Interviewer: The target is a bacterial DNA-binding protein of the MmcQ/YjbR family: MDRITVNPLTFADVCALAATLPSVEVGTSYGTPALKVRDKAFARLWEDGTTLVLKVPFAVRDHLLASAPATYFVTDHYLGYPAVLVRLGAANTEELTPLLEEAWRQVAPKRLLQEHERLHGDSKSQPG

The starting binder is a nanobody: EVQLVESGGGLVQAGGSLRLSCVASGITISNREMAWYRQPPGNERDWVATIRGGSTVYADSVKGRFTVSRDNAKNTLYLQMNSLEPEDTATYYCWDPKNYIWGQGTLVTVSS

Computed backbone of the complex, before any changes:
């Protein structure tokens, strides 16, 4: 059975998706490229060059692992961290874009969060 | 603008049943990935169930007791909850992963 395949996402594609978020910089974390805001990483490229380590709340991770295990996984090392591993070759921009924004929200300073909410309106609010 | 509005929560005795509804506007839910979460009082939000296309997956704590379904004509997602236990007490939220949009929630209280 043939799979319909689009071009695999690269870290450069991830950076392009994140470029609309305030104060995002590309740097390094643990020796690989990372997306940061004010020196706090919210995504980084894993050492294999094709997997993204992405901050997510544990409950969202549970959903991703259950609903799309071909794309999202976790290793024993990451079990205790609020992060998921993303196979960029299986990911798509429609799914990844909101996850990147929420990862950015996890680490962004309060002032940048307030500016972002003002410019875009916020129906994405989470209780507690 | 996307909005999700949950309803159907209330007080129920252990062993009872409830059906929650989540009415969507601004999106069409047919074939769309949608999820249910819950937040017990004073605790973190937990994932409950996801419907993606024709498949459903459930958290271990609710398997066999809860069922997700949808009515495409009413643009409504349902959570049927059976054999309720006091540990199911929580505010229940529906979630649109594609837009990362939460509803405002509906409270379920299960008394012993």

How does it sit?

Designer: All structures and outcomes here come from computation, not experiment. Numbering runs sequentially along each chain, without an antibody scheme.

The nanobody covers two helical stretches of the target, A59 to S67 and E94 to E102. Binder residues E33, W47, T50 and W95 surround target H63, while binder Y37 and V57 rest on target A59 and A66, respectively. At the second stretch, binder R52 forms a salt bridge with target E95, and binder K98 another with target E94. The nanobody also touches the target's C-terminal tail.

Interviewer: What does T50S+P97L+Y100T do?

Designer: T50, in CDR2, hydrogen-bonds to target H63 and touches target S67. In CDR3, P97 grazes target H63 and P98, and Y100 lies against target P98 and E102.

The combination is expected to enhance affinity, and it becomes the incumbent, the best design so far. S50 keeps the hydrogen bond, L97 meets target E95, and T100 only skims the tyrosine's former partners. Binder Y37 switches its hydrogen bond from the target's A59 backbone to H63. Leucine's reach and closer engagement of the histidine may outweigh the lost aromatic contact, but no mutation can be credited alone.

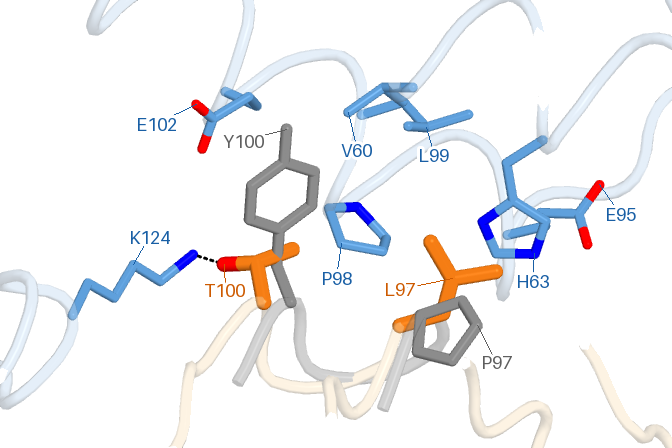
Y100T and P97L near target E95, P98 and E102, with old side chains gray, new ones orange and target residues blue. Dashes in these pictures mark polar contacts in a single prediction; some don't hold up in repeat predictions, and the text doesn't count them.

Interviewer: From there, what about E33I+G53Y+L97P?

Designer: E33, in CDR1, hydrogen-bonds to target H63 and S67, though it lies near the like charge of target E95. G53 has no consistent contact, and L97 touches that same glutamate.

This is expected to reduce affinity sharply, so the incumbent stays. No reliable binding arrangement emerges, leaving no new contacts to describe. Isoleucine's inability to make side-chain hydrogen bonds is one plausible cause.

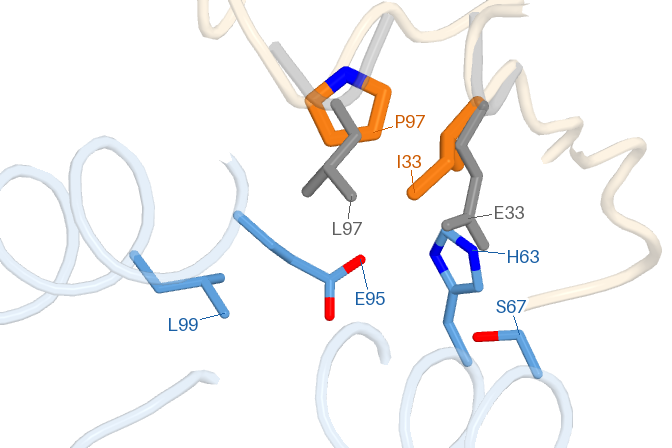
E33I and L97P overlaid on the incumbent's pose, with target H63, S67, E95 and L99.

Interviewer: And E33D+V57P?

Designer: The first mutation shortens the acid that bonds to target H63 and S67. V57, in CDR2, rests on target A66 and S67.

The pair is expected to enhance affinity greatly and is carried forward in the new incumbent. D33 keeps both hydrogen bonds without the close approach to target E95, and P57 keeps the valine's partners. Binder A35 now touches target H63, binder R52 adds target S67 and A68, and binder L97 sits against target L64, E95 and L99. The shorter acid may ease repulsion while proline steadies the backbone, though their contributions cannot be separated.

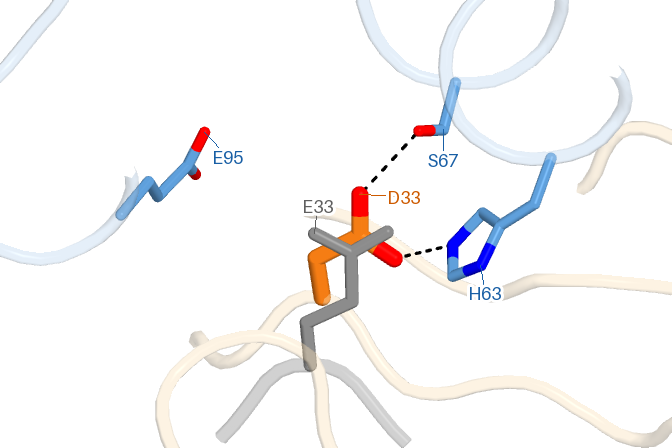
E33D beside target H63, S67 and E95.

Interviewer: How does A35L+S50K+L97I fare?

Designer: A35 touches target H63, S50 hydrogen-bonds to it, and L97 lies against target L64, E95 and L99.

Affinity is expected to fall steeply, and the nanobody has no dependable placement. Leucine and lysine probably crowd the histidine, while isoleucine's branching near the backbone may fit poorly at 97. The incumbent stands.

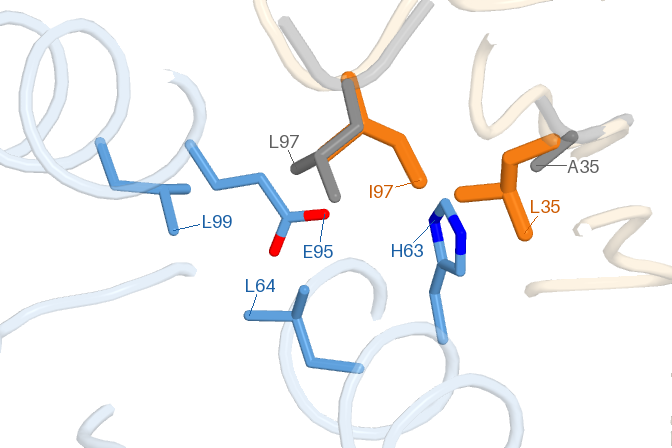
L97I and A35L overlaid on the incumbent's pose, with target H63, L64, E95 and L99.

Interviewer: What happens with S50D+P57G?

Designer: S50 offers its hydroxyl to target H63, and P57 covers target A66 and S67.

These mutations are expected to reduce affinity greatly and are dropped. The bound arrangement is uncertain, but aspartate may bury a charge close to binder D33, and glycine gives up both proline's contact surface and its rigidity.

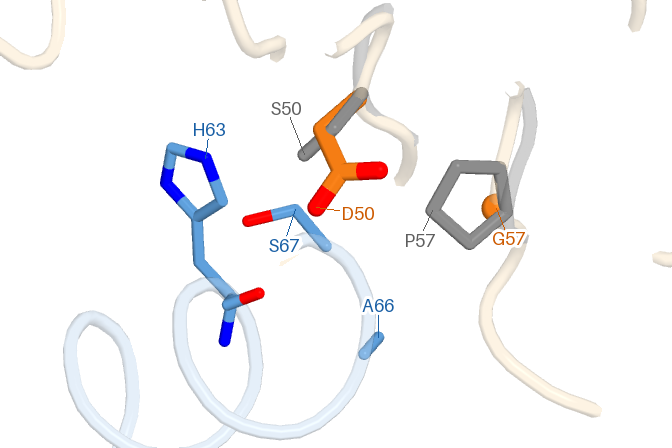
S50D and P57G overlaid on the incumbent's pose, with target H63, A66 and S67.

Interviewer: What about S50T+T100N?

Designer: This restores the original threonine at the position bonding to target H63 and replaces T100, which now rests on target P98.

A large reduction in affinity is expected, without a trustworthy pose, so neither is kept. Threonine at 50 makes the hydrogen bond in the starting design, so it is not inherently incompatible. It may fit less well in the altered surroundings, or the more polar asparagine may suit the target's proline ring poorly.

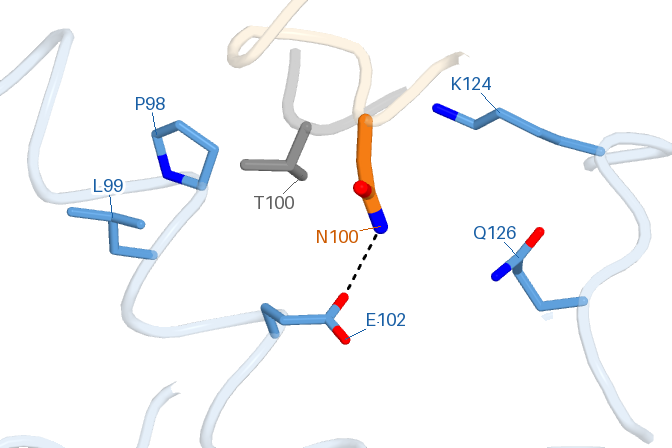
T100N near target P98, L99 and E102.

Interviewer: And S50L+T100F?

Designer: Both replace small hydroxyl-bearing residues, the serine bonded to target H63 and the threonine against target P98.

The design is expected to reduce affinity markedly and is set aside, with its contacts unresolved. Leucine adds bulk and cannot supply the hydrogen bond. That seems the likelier problem, since the starting design accommodates an aromatic ring at 100.

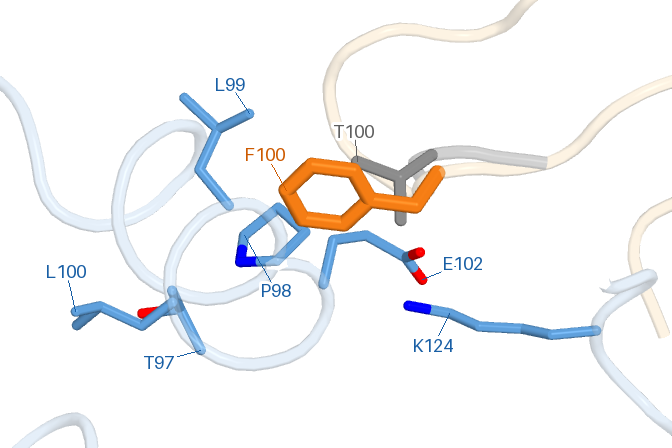
T100F overlaid on the incumbent's pose, with target P98, L99 and E102.

Interviewer: What is the prediction for D33W+R52G?

Designer: D33 hydrogen-bonds to target H63 and S67. R52 pairs with target E95 and leans on target S67 and A68.

Expected affinity drops far below the incumbent's, and no convincing complex forms. Glycine removes the salt bridge, while tryptophan puts a large ring in place of a compact hydrogen-bond acceptor. Either could account for the loss.

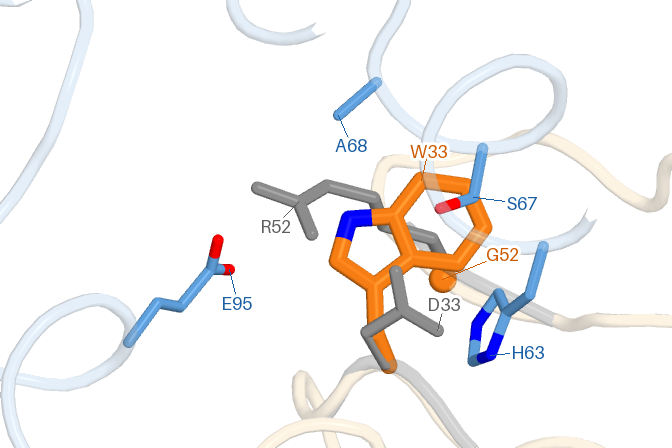
D33W and R52G overlaid on the incumbent's pose, with target H63, S67, A68 and E95.

Interviewer: How about S50N+L97H+K98V?

Designer: S50 bonds to target H63, L97 contacts target L64, E95 and L99, and K98 forms the salt bridge with target E94.

Together they are expected to reduce affinity severely, leaving the incumbent in place. With no reliable pose, the cause is an inference: valine cannot pair with the glutamate, histidine is a more polar neighbour for the target's leucines, and asparagine needs more room than serine.

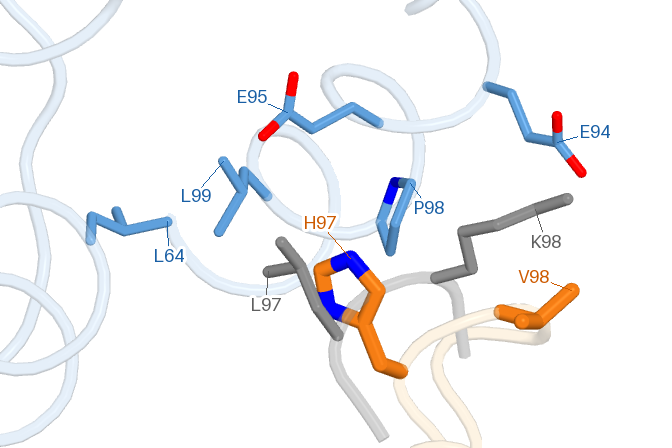
L97H and K98V near target L64, E94, E95 and L99.

Interviewer: What does A35F+S50R+K98S give?

Designer: A35 and S50 both meet target H63, while K98 pairs with target E94.

This design is expected to bind much more weakly and is not retained. Its placement is unclear, but phenylalanine and arginine probably overfill the space around the histidine, and serine forfeits the charge pairing.

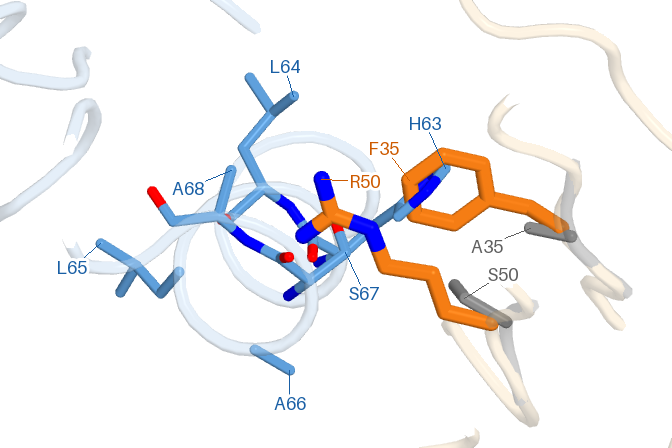
S50R and A35F overlaid on the incumbent's pose, with target H63 through A68.

Interviewer: And A35Y+S50L?

Designer: Here both old residues contact the same target residue, H63, one through a methyl group and the other through a hydroxyl.

The pair is expected to reduce affinity heavily, with no credible docking, and the incumbent holds. Because nothing else changes, this points more directly to the histidine's surroundings, although crowding and the lost hydrogen bond cannot be told apart.

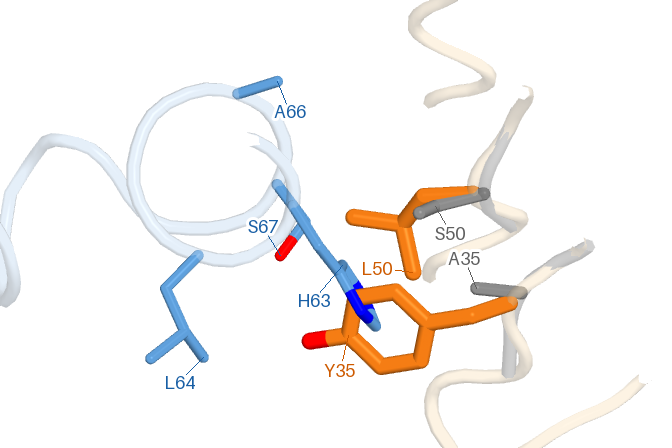
A35Y and S50L overlaid on the incumbent's pose, with target H63, L64, A66 and S67.

Interviewer: What comes of L97V+I101V?

Designer: L97 reaches target L64, E95 and L99, whereas I101 only brushes target K124.

Although each side chain loses just one carbon, the expected reduction in affinity is large, and both mutations are discarded. No new contacts can be assigned. Valine at 97 may be too short to reach the target's leucines, though the mutation at 101 could also disturb the shape of CDR3.

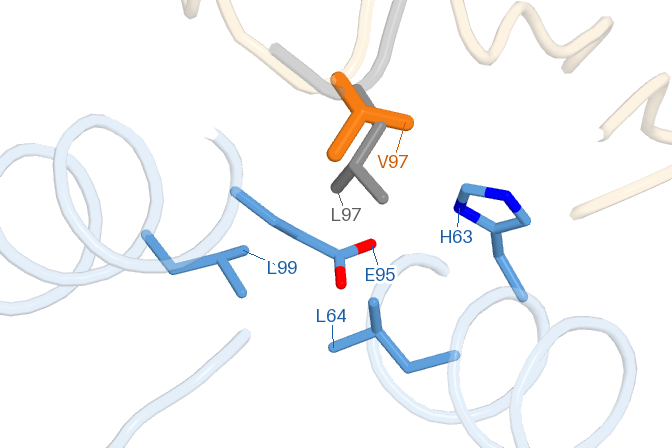
L97V near target H63, L64, E95 and L99.

Interviewer: How does L97P+K98R compare?

Designer: These are CDR3 neighbours, L97 against target L64, E95 and L99, and K98 paired with target E94.

Replacing them is expected to reduce affinity greatly relative to the incumbent, and the pose becomes uncertain. Returning to the starting proline probably sacrifices leucine's packing. Arginine keeps the positive charge, but whether it would serve on its own is unknown.

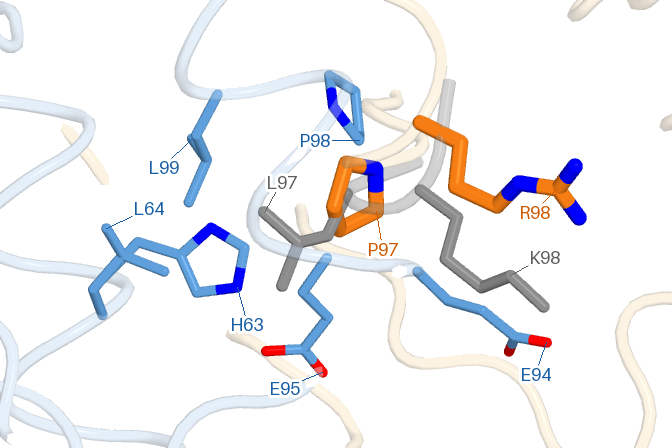
L97P and K98R overlaid on the incumbent's pose, with target L64, E94, E95 and L99.

Interviewer: What about S50N+I101L?

Designer: S50 hydrogen-bonds to target H63, and I101 makes glancing contact with target K124.

Much lower affinity is expected, without a settled pose, so the incumbent remains. Asparagine can form hydrogen bonds, but its size and geometry may not suit the serine's place. An indirect effect from leucine at 101 is also possible.

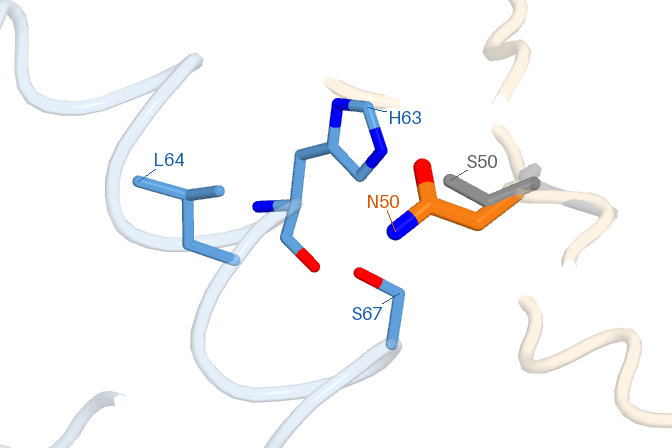
S50N overlaid on the incumbent's pose, with target H63, L64 and S67.

Interviewer: And S50D+T100N?

Designer: The serine's partner is target H63, and the threonine's is target P98.

This pairing is expected to reduce affinity sharply and is not adopted. It yields no dependable interface. Each mutation has appeared in another design with a large predicted loss, but never alone, so an ill-placed charge at 50 and poorer packing at 100 both remain candidates.

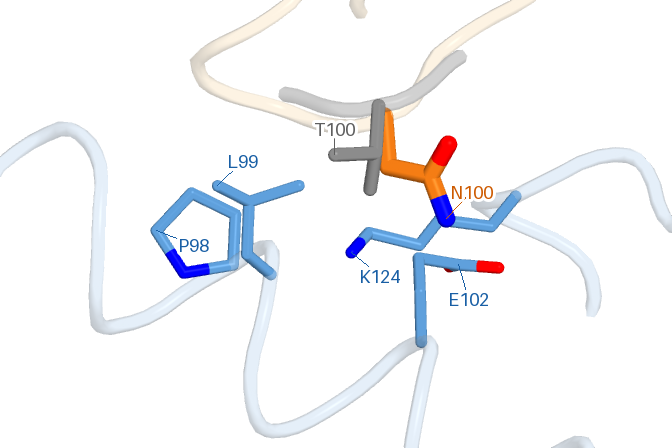
T100N overlaid on the incumbent's pose, with target P98, L99, E102 and K124.

Interviewer: What happens with L97P+K98R+T100N?

Designer: All three face the second helical stretch. L97 touches target E95 and L99, as well as L64 in the first, K98 pairs with target E94, and T100 rests on target P98.

Predicted affinity falls far short of the incumbent's, with no clear binding mode. L97P+K98R already gives a large loss, so this shows only that T100N does not rescue it.

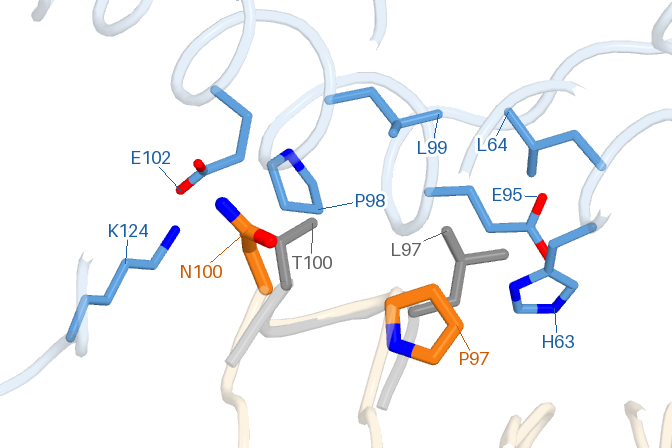
L97P and T100N overlaid on the incumbent's pose, with target L64, E95, P98 and L99.

Interviewer: How does S50D+L97F+I101L do?

Designer: S50 bonds to target H63, L97 nestles against target L64, E95 and L99, and I101 skims target K124.

The trio is expected to reduce affinity greatly and is not kept. Its contacts cannot be placed reliably. Phenylalanine is hydrophobic but may be too bulky here, and aspartate again brings an acid near binder D33.

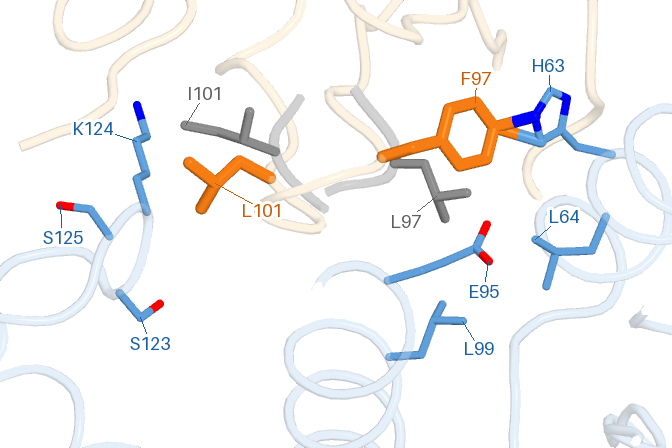
L97F and I101L near target L64, E95, L99 and K124.

Interviewer: Which design is best overall?

Designer: The one carrying E33D+T50S+V57P+P97L+Y100T. Its modelled interface is confident, and these mutations together are expected to enhance affinity greatly over the start.

Its sequence is: EVQLVESGGGLVQAGGSLRLSCVASGITISNRDMAWYRQPPGNERDWVASIRGGSTPYADSVKGRFTVSRDNAKNTLYLQMNSLEPEDTATYYCWDLKNTIWGQGTLVTVSS

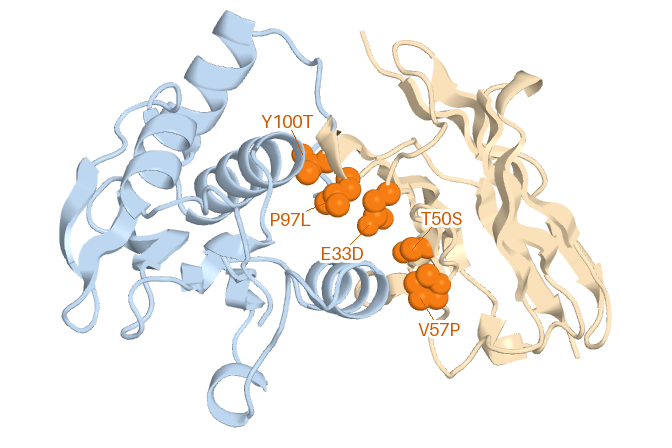
The whole final complex, with the target pale blue, the binder pale orange and side chains that differ from the start as orange spheres.

Interviewer: What does this target want from a binder?

Designer: The predictions favor a close-fitting enclosure for target H63. On the binder, that means a short acid at 33, a small alanine at 35 and serine at 50, walled by the aromatic Y37, W47 and W95. Proline at 57 covers the adjacent target A66 and S67.

At the other helical stretch, they favor positive binder residues, R52 and K98, opposite target E95 and E94. Leucine at binder 97 spans the two stretches by touching target L64 and L99, and a compact threonine at 100 rests on target P98.

They disfavor bulk at binder 33, 35 and 50, charge at 50, and designs that remove a salt bridge or reshape L97, even conservatively. Since every design changes several positions at once, these preferences are firmer for the combination than for any single residue.